Designing a nanobody against an AraC family multidrug resistance activator

The target is an AraC family transcriptional activator of multidrug resistance from Enterobacterales: MSDKFGEAVINDLKMWIERNLHMKLNINDVAAHSGYSKFYIQRLFRKVTGESIARHIRERKLEHARRDLESSNLSVLEIAHKYGFDTQQLFTRVFKKRFSIPPASYRQCHLKDIL

The starting nanobody, numbered sequentially along its chain, is: EVQLQASGGGLVQAGGSLRLSCAASGRIIFIFRTAWFRQAPGKEREFVTAIGSFGSRISYTDSVKGRFTISRDNAKNTVYLEMNSLKPEDTAVYYCATKALVRDSSGNGVVVRVYWGQGTQVTVSS

In silico complex, binder last:
């Protein structure tokens, strides 16, 4: 497979993932969209991007959640639901593990002016 | 060891333009907000403008609205201030400040800190 073809497949998949961050997105959903087997698409994604599909999805959901914490009035619970987390508690733990700070504290730091 | 470098100041005639830059370097986990302040001789330091990490939550003090534009480039950890239609009243030392999450001294925890750049002089002649 040429590098350009593999990159095009993965770029299309990344765009689809971005449009569907509201879903719980498992490997079956990703493979079904790609038209490739779970085995093949996971290997190709890692080859092109350097990370697993699952890690990529989690990173994209968390990054969008950071944006919503900064730029919206959505509650932490509403943000957890928006990105397909079963509970606010789970979202908070995953967010804190990734960013070293809970979502509510992250929002508060953005709201408080420098002076 | 986080450092902010403010640059782009200078002398310009009234009606002119300048572009200031605030580049952040060092180990930063992420930036919450970056703001510009200014201090004219004999006056207290005043807020000018601020921007959030995703380019949202932009605010301006009334005296610069419509003339100044703040923006950011996250790939370079740099914030820009485009200053147009400059007036003698804009003459000041301009300071950038960034509120950021960083590792604490132990390296095992995190802390929120505010960092200030060195000022850059803006002088607007009539």
């Amino acid at each position: 497979m040429s590098d350009k073809f593999g990159e095009a497949v993965i770029n299309d998949l990344k765009m689809w993932i971005e449009r569907n961050l509201h879903m719980k997105l498992n490997i079956n959903d990703v493979a079904a969209h790609s038209g490739y087997s779970k085995f093949y698409i996971q290997r190709l994604f890692r080859k092109v991007t350097g990370e697993s599909i699952a890690r990529h999805i989690r990173e994209r959901k968390l990054e969008h959640a950071r944006r919503d914490l900064e730029s919206s009035n959505l509650s932490v619970l509403e943000i957890a639901h928006k990105y397909g987390f079963d509970t606010q508690q789970l979202f908070t733990r995953v967010f804190k593990k990734r960013f070293s700070i809970p979502p509510a504290s992250y929002r508060q730091c953005h709201l408080k002016d420098i002076l | 060891e986080v450092q902010l470098q403010a640059s782009g100041g200078g002398l310009v005639q009234a009606g002119g333009s300048l572009r200031l830059s605030c580049a952040a370097s060092g180990r930063i986990i992420f930036i919450f907000r970056t703001a510009w302040f200014r201090q004219a001789p004999g006056k207290e330091r005043e807020f000018v403008t601020a921007i959030g990490s995703f380019g949202s939550r932009i605010s301006y003090t009334d005296s610069v609205k419509g003339r100044f534009t703040i923006s950011r480039d996250n790939a370079k950890n740099t914030v820009y201030l485009e200053m147009n239609s400059l007036k003698p009243e804009d003459t000041a030392v301009y300071y950038c400040a960034t509120k950021a999450l960083v590792r604490d001294s132990s390296g095992n925890g995190v802390v929120v800190r505010v960092y200030w750049g060195q000022g850059t002089q803006v002088t607007v002649s009539s």

Nothing here is measured in a lab: the structures and the effect of every mutation are computed predictions.

Is the nanobody's Phe30Ile variant expected to keep, gain or lose binding? It is likely to gain, and by a lot. In CDR1, Phe30 rests against the target's Phe99, Ile101 and Tyr106, while Ile30 keeps only Tyr106. The smaller side chain may fit this hydrophobic patch more easily, but the contacts alone do not explain the gain. This variant becomes the current lead.

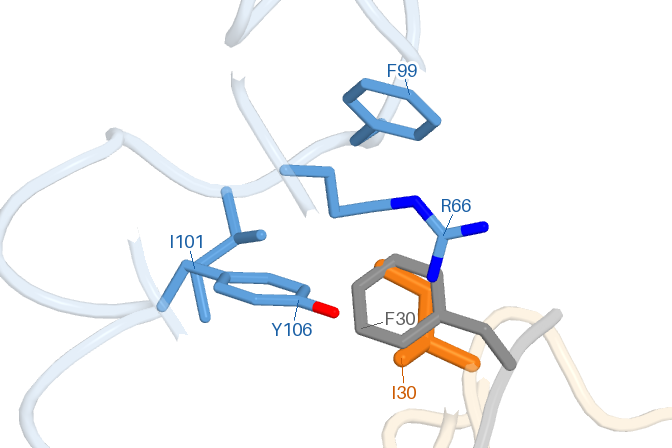
Phe30Ile beside the target's Phe99, Ile101 and Tyr106, with the old side chain gray, the new one orange and target residues blue. Throughout, dashed lines are the polar contacts of just the one model drawn; a bond that most other predictions lack is treated as absent in the text.

Is binding preserved with Phe32Ile and Val110Ala together? Yes, it is predicted to be essentially preserved. In CDR1, Ile32 retains Phe32's contacts with the target's Cys109 and His110, including a backbone hydrogen bond to the latter, but loses Ile101 and Tyr106. CDR3 position 110 only grazes the target's Ser100 either way. New hydrogen bonds elsewhere, to the target's Arg66 and Ser100, may offset the losses. Neither mutation is kept.

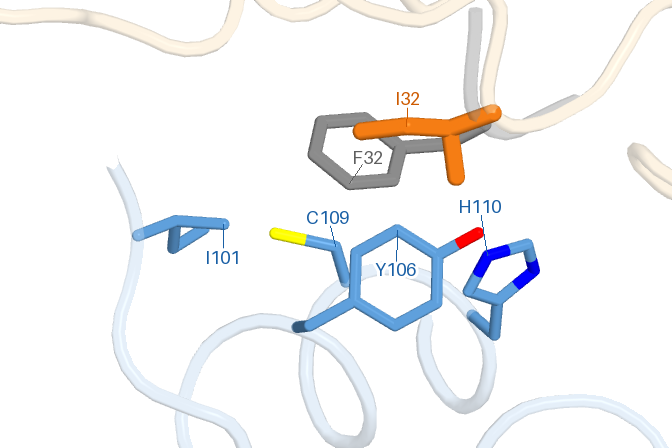
Phe32Ile with the target's Ile101, Tyr106, Cys109 and His110.

Is Arg103Val a gain, a loss or a wash? A predicted wash. Arg103 in CDR3 merely brushes the target's Ser100, and valine makes no lasting contact, so there seems to be little at stake here. The current lead stays as it is.

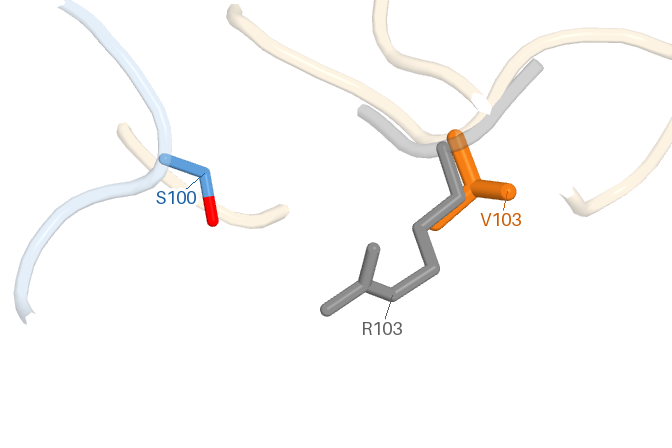
Arg103Val near the target's Ser100.

Is the variant with Arg33Glu and Asn108Tyr predicted to be the better binder? Yes, much better. In CDR1, Arg33 only skims the target's His110, Lys112 and Ile114, whereas Glu33 lies against His110 and Leu111 and hydrogen bonds to the Leu111 backbone. An acid plausibly suits this stretch better than a positive charge near Lys112. CDR3 position 108 has no stable contact before or after, though this step does not separate the two mutations.

The pose also shifts. The nanobody's Ile30 trades the target's Tyr106 for Arg66, its Phe32 gains Phe99 while losing Cys109 and the bond to His110, and its Ala35 meets Leu111. Both mutations join the current lead.

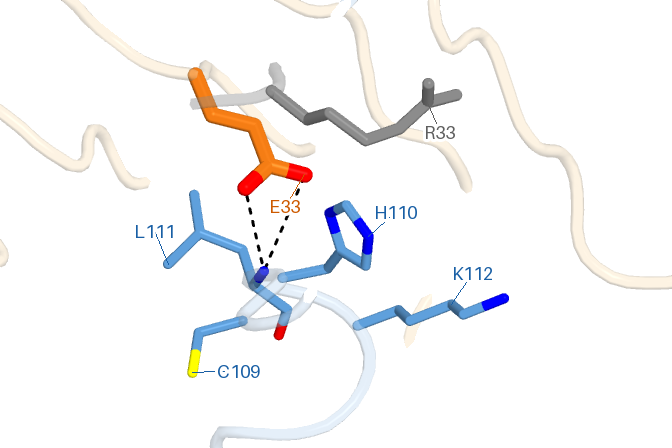
Arg33Glu with the target's His110, Leu111 and Lys112.

How does Phe32Trp with Leu101Trp compare with the current lead in affinity? It is predicted to fall far short. Phe32 touches the target's Arg66, Phe99 and Tyr106, and Leu101 in CDR3 also touches Phe99. Both tryptophans miss Phe99, settling around the target's Tyr106 and Gln108 instead. The pose moves, and CDR2 loses hydrogen bonds to the target's Arg66 and Glu70. The two large rings probably overfill the space, and both are discarded.

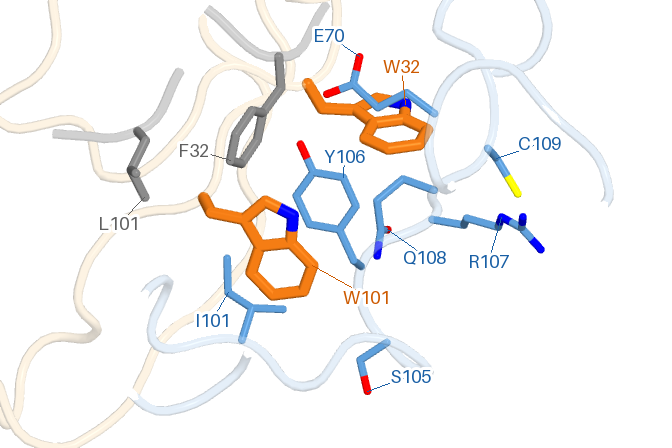
Phe32Trp and Leu101Trp with the target's Glu70, Ile101, Tyr106, Arg107 and Gln108.

Should Ser53Tyr with Val114Phe keep, gain or lose binding? The pair is likely to lose a great deal. In CDR2, Tyr53 retains the backbone hydrogen bond to the target's Glu70 but gives up serine's bond to Arg66. In CDR3, Phe114 touches the same target residues as valine, Leu111 and Ile114, while the nanobody's Phe37 loses Ile114. The lost bond or crowding at either site could be responsible. The pair is dropped.

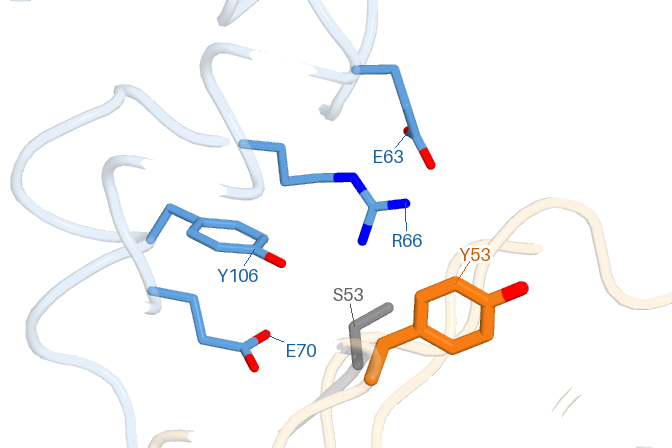
Ser53Tyr with the target's Glu63, Arg66 and Glu70.

Does binding survive Lys99Arg? Yes, it is modelled as essentially unchanged. Lys99 in CDR3 leans on the target's Leu111 and hydrogen bonds to the backbone of Cys109. Arginine keeps only the Leu111 contact, suggesting that the bond is dispensable. The current lead retains lysine.

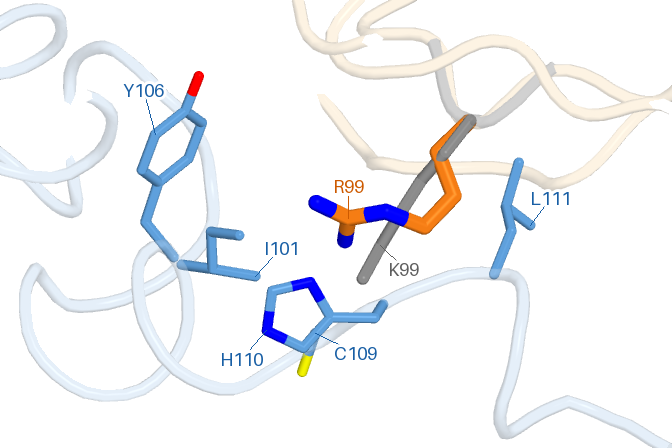
Lys99Arg with the target's Cys109, His110 and Leu111.

What about Leu101Phe: gain, loss or wash? A large predicted loss. The new ring leaves the target's Phe99 for Ile101, Ser105, Tyr106 and Gln108. The nanobody's Phe32 also loses the target's Phe99, and its Phe54 loses Glu63 and a backbone hydrogen bond to Glu70. As in the tryptophan variant, extra bulk seems to disturb the surrounding fit, even though the residue itself touches more. Leucine stays.

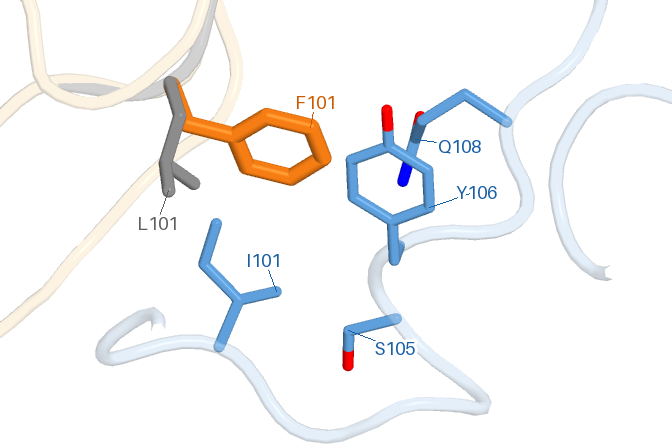
Leu101Phe with the target's Ile101, Ser105, Tyr106 and Gln108, the old binder laid onto the new pose.

Do Arg57Gln and Ser59Asp, both in CDR2, make a better binder? No, it is predicted to be much worse. Gln57 still touches the target's Glu70 and His110 but lacks arginine's hydrogen bond to the Tyr106 backbone. Asp59 turns a faint contact with the target's Lys112 into a salt bridge, while the nanobody's Ile30 loses Arg66 and its Ser56 loses a bond to Ser71. Removing a positive charge beside Glu70 may cost more than the bridge returns, though neither mutation is tried alone. Neither is kept.

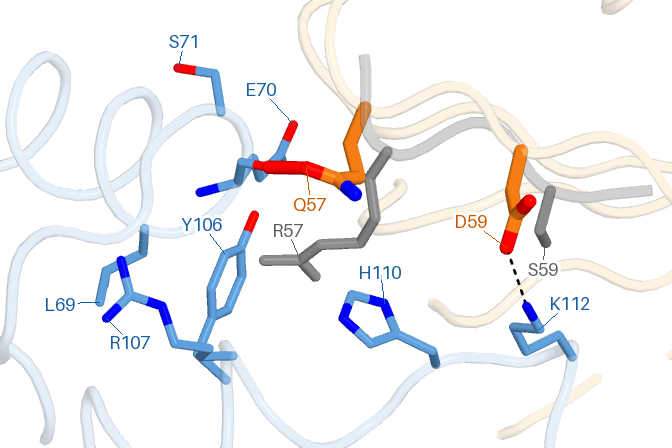
Arg57Gln and Ser59Asp with the target's Glu70, Tyr106, His110 and Lys112.

How does the affinity of Gly52His with Thr98Ser compare with that of the current lead? It is expected to fall far below it. Gly52 in CDR2 lightly touches the target's Glu70, as Thr98 in CDR3 does Leu111. The variant has no reliable pose, so its contacts are unknown. Histidine may be too large, or Thr98 may help support its loop. Both mutations are set aside.

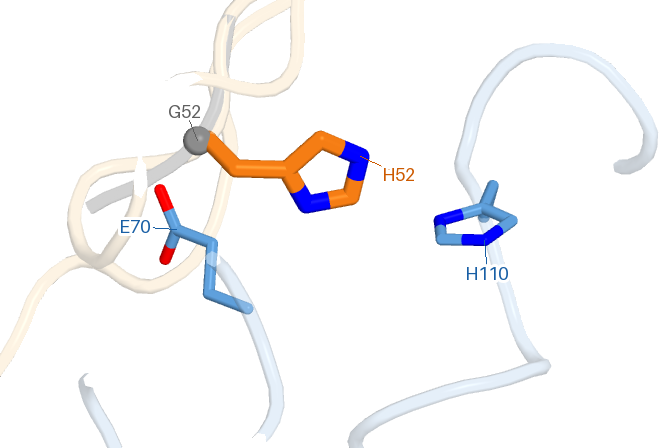
Gly52His near the target's Glu70 and His110, the variant laid onto the earlier design's pose.

Are Gly52Ser and Ser53Asp expected to keep, gain or lose binding? They are likely to keep it. Ser52 rests against the target's Glu70 and hydrogen bonds to it, while Asp53 replaces serine's hydrogen bond to Arg66 with a salt bridge. The backbone bond to Glu70 passes from nanobody position 53 to Gly55, and bonds to the target's Ser71 and Tyr106 disappear. Small polar residues seem to fit here, with gains and losses cancelling. The current lead is unchanged.

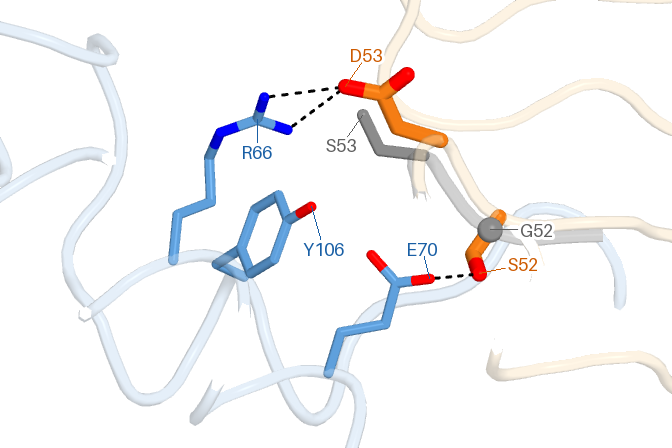
Gly52Ser and Ser53Asp with the target's Arg66, Glu70 and Tyr106.

Is binding preserved with Lys99Phe? Yes, by prediction it is about the same. The ring cannot make lysine's hydrogen bond to the target's Cys109 backbone, but it lies against Cys109 and Leu111, and the nanobody's Arg57 picks up a bond to that backbone. Lysine, arginine and phenylalanine all reach Leu111, so that contact may matter more than charge. The mutation is not carried forward.

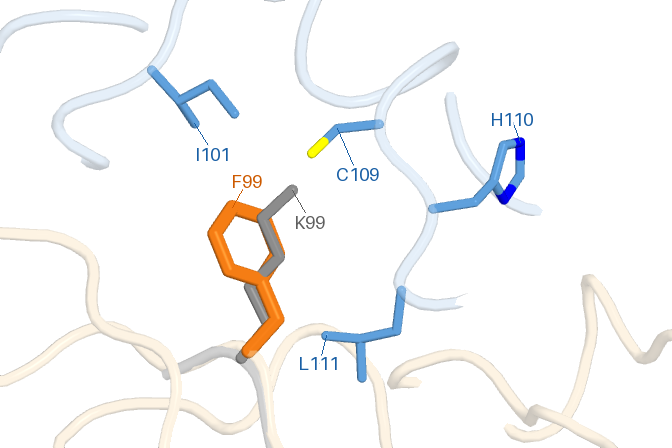
Lys99Phe with the target's Cys109, His110 and Leu111.

Is Ile30Asp with Phe54His a gain, a loss or a wash? A heavy predicted loss. Ile30 contacts the target's Arg66 and Phe99, while Phe54 in CDR2 spreads across Glu63, Arg66, Arg67 and Glu70. The variant yields no dependable pose. Both mutations make a hydrophobic contact residue more polar, and either could be the cause. They are dropped.

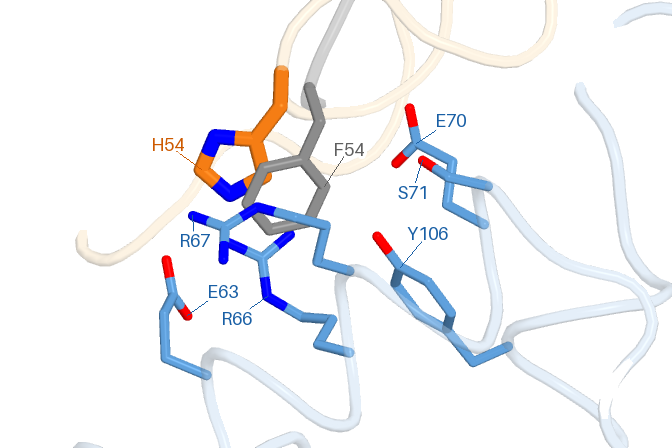
Phe54His with the target's Glu63, Arg66, Arg67 and Glu70, the variant laid onto the earlier design's pose.

Is Phe32Leu predicted to bind better? No, far worse, and its pose is uncertain. Leucine is still hydrophobic but lacks the flat ring that meets the target's Arg66, Phe99 and Tyr106. Isoleucine was tolerated here, but alongside Val110Ala and before the pose shifted, so the ring may matter particularly in the newer arrangement. Phe32 stays.

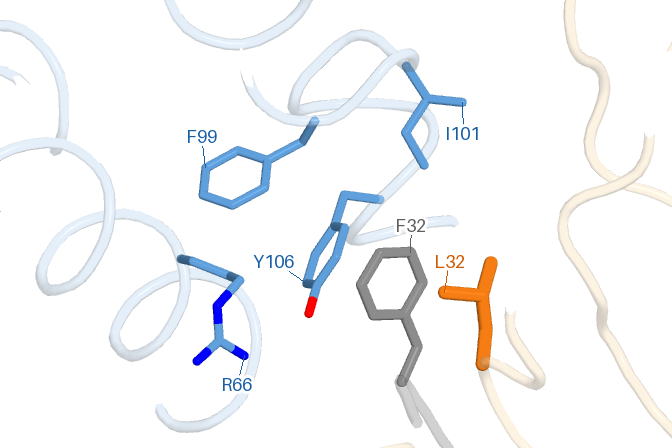
Phe32Leu with the target's Arg66, Phe99, Ile101 and Tyr106.

How does Phe54Asp compare with the current lead in affinity? It is predicted to fall a long way short, with no trustworthy pose. Aspartate might pair with the target's Arg66 or Arg67, but it would also face Glu63 and Glu70. Phenylalanine probably works by covering the hydrocarbon stems of these charged residues, a reading that also fits the histidine variant. Phe54 stays.

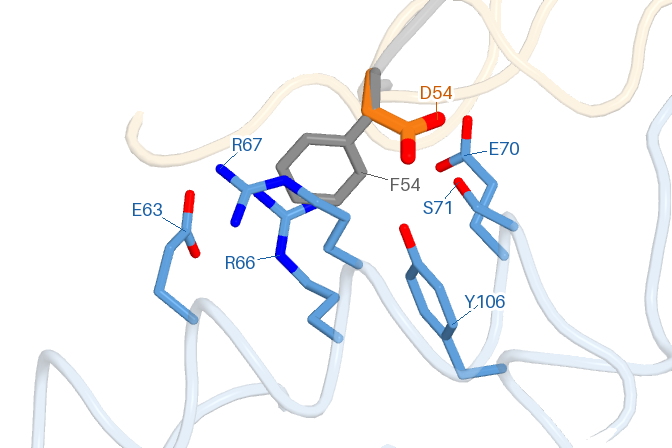
Phe54Asp with the target's Glu63, Arg66, Arg67 and Glu70, the variant laid onto the earlier design's pose.

The best design overall carries Phe30Ile, Arg33Glu and Asn108Tyr. It has a confidently modelled interface and is predicted to bind far better than the starting nanobody: EVQLQASGGGLVQAGGSLRLSCAASGRIIIIFETAWFRQAPGKEREFVTAIGSFGSRISYTDSVKGRFTISRDNAKNTVYLEMNSLKPEDTAVYYCATKALVRDSSGYGVVVRVYWGQGTQVTVSS

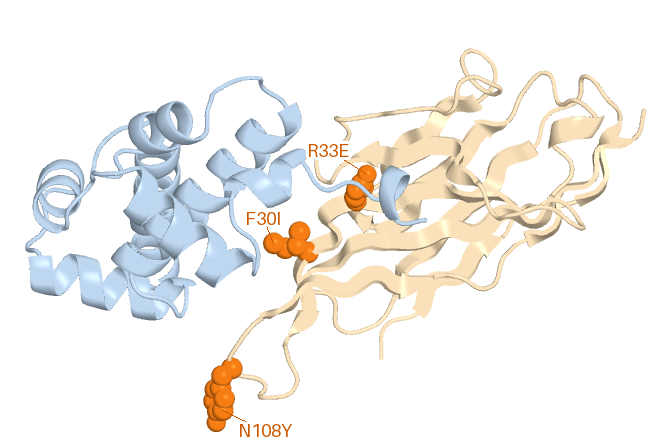
The final complex, with the target pale blue, the binder pale orange and side chains that differ from the start as orange spheres.

What does this target want from a binder? Around its Phe99, Tyr106 and Arg66, the predictions favor closely fitted hydrophobic side chains: isoleucine at nanobody position 30, phenylalanine at 32 and leucine at 101. Along its helix from Glu63 to Ser71, they favor phenylalanine at nanobody position 54, small residues at 52 and 53, and hydrogen bonds to Glu70, with Ser56 and Arg57 alongside.

For the target's tail, from His110 to Leu115, the predictions favor Glu33, seen only together with Tyr108, and hydrophobic cover from the nanobody's Ala35, Phe37, Val114 and Trp116. Nanobody positions 99 and 103 tolerate change. The predictions argue against aromatic bulk at 101, leucine at 32 in the final pose and an acid at 54. Less certainly, since these come only in pairs, they discourage large rings at 52, 53 or 114, an acid at 30 and the removal of Arg57.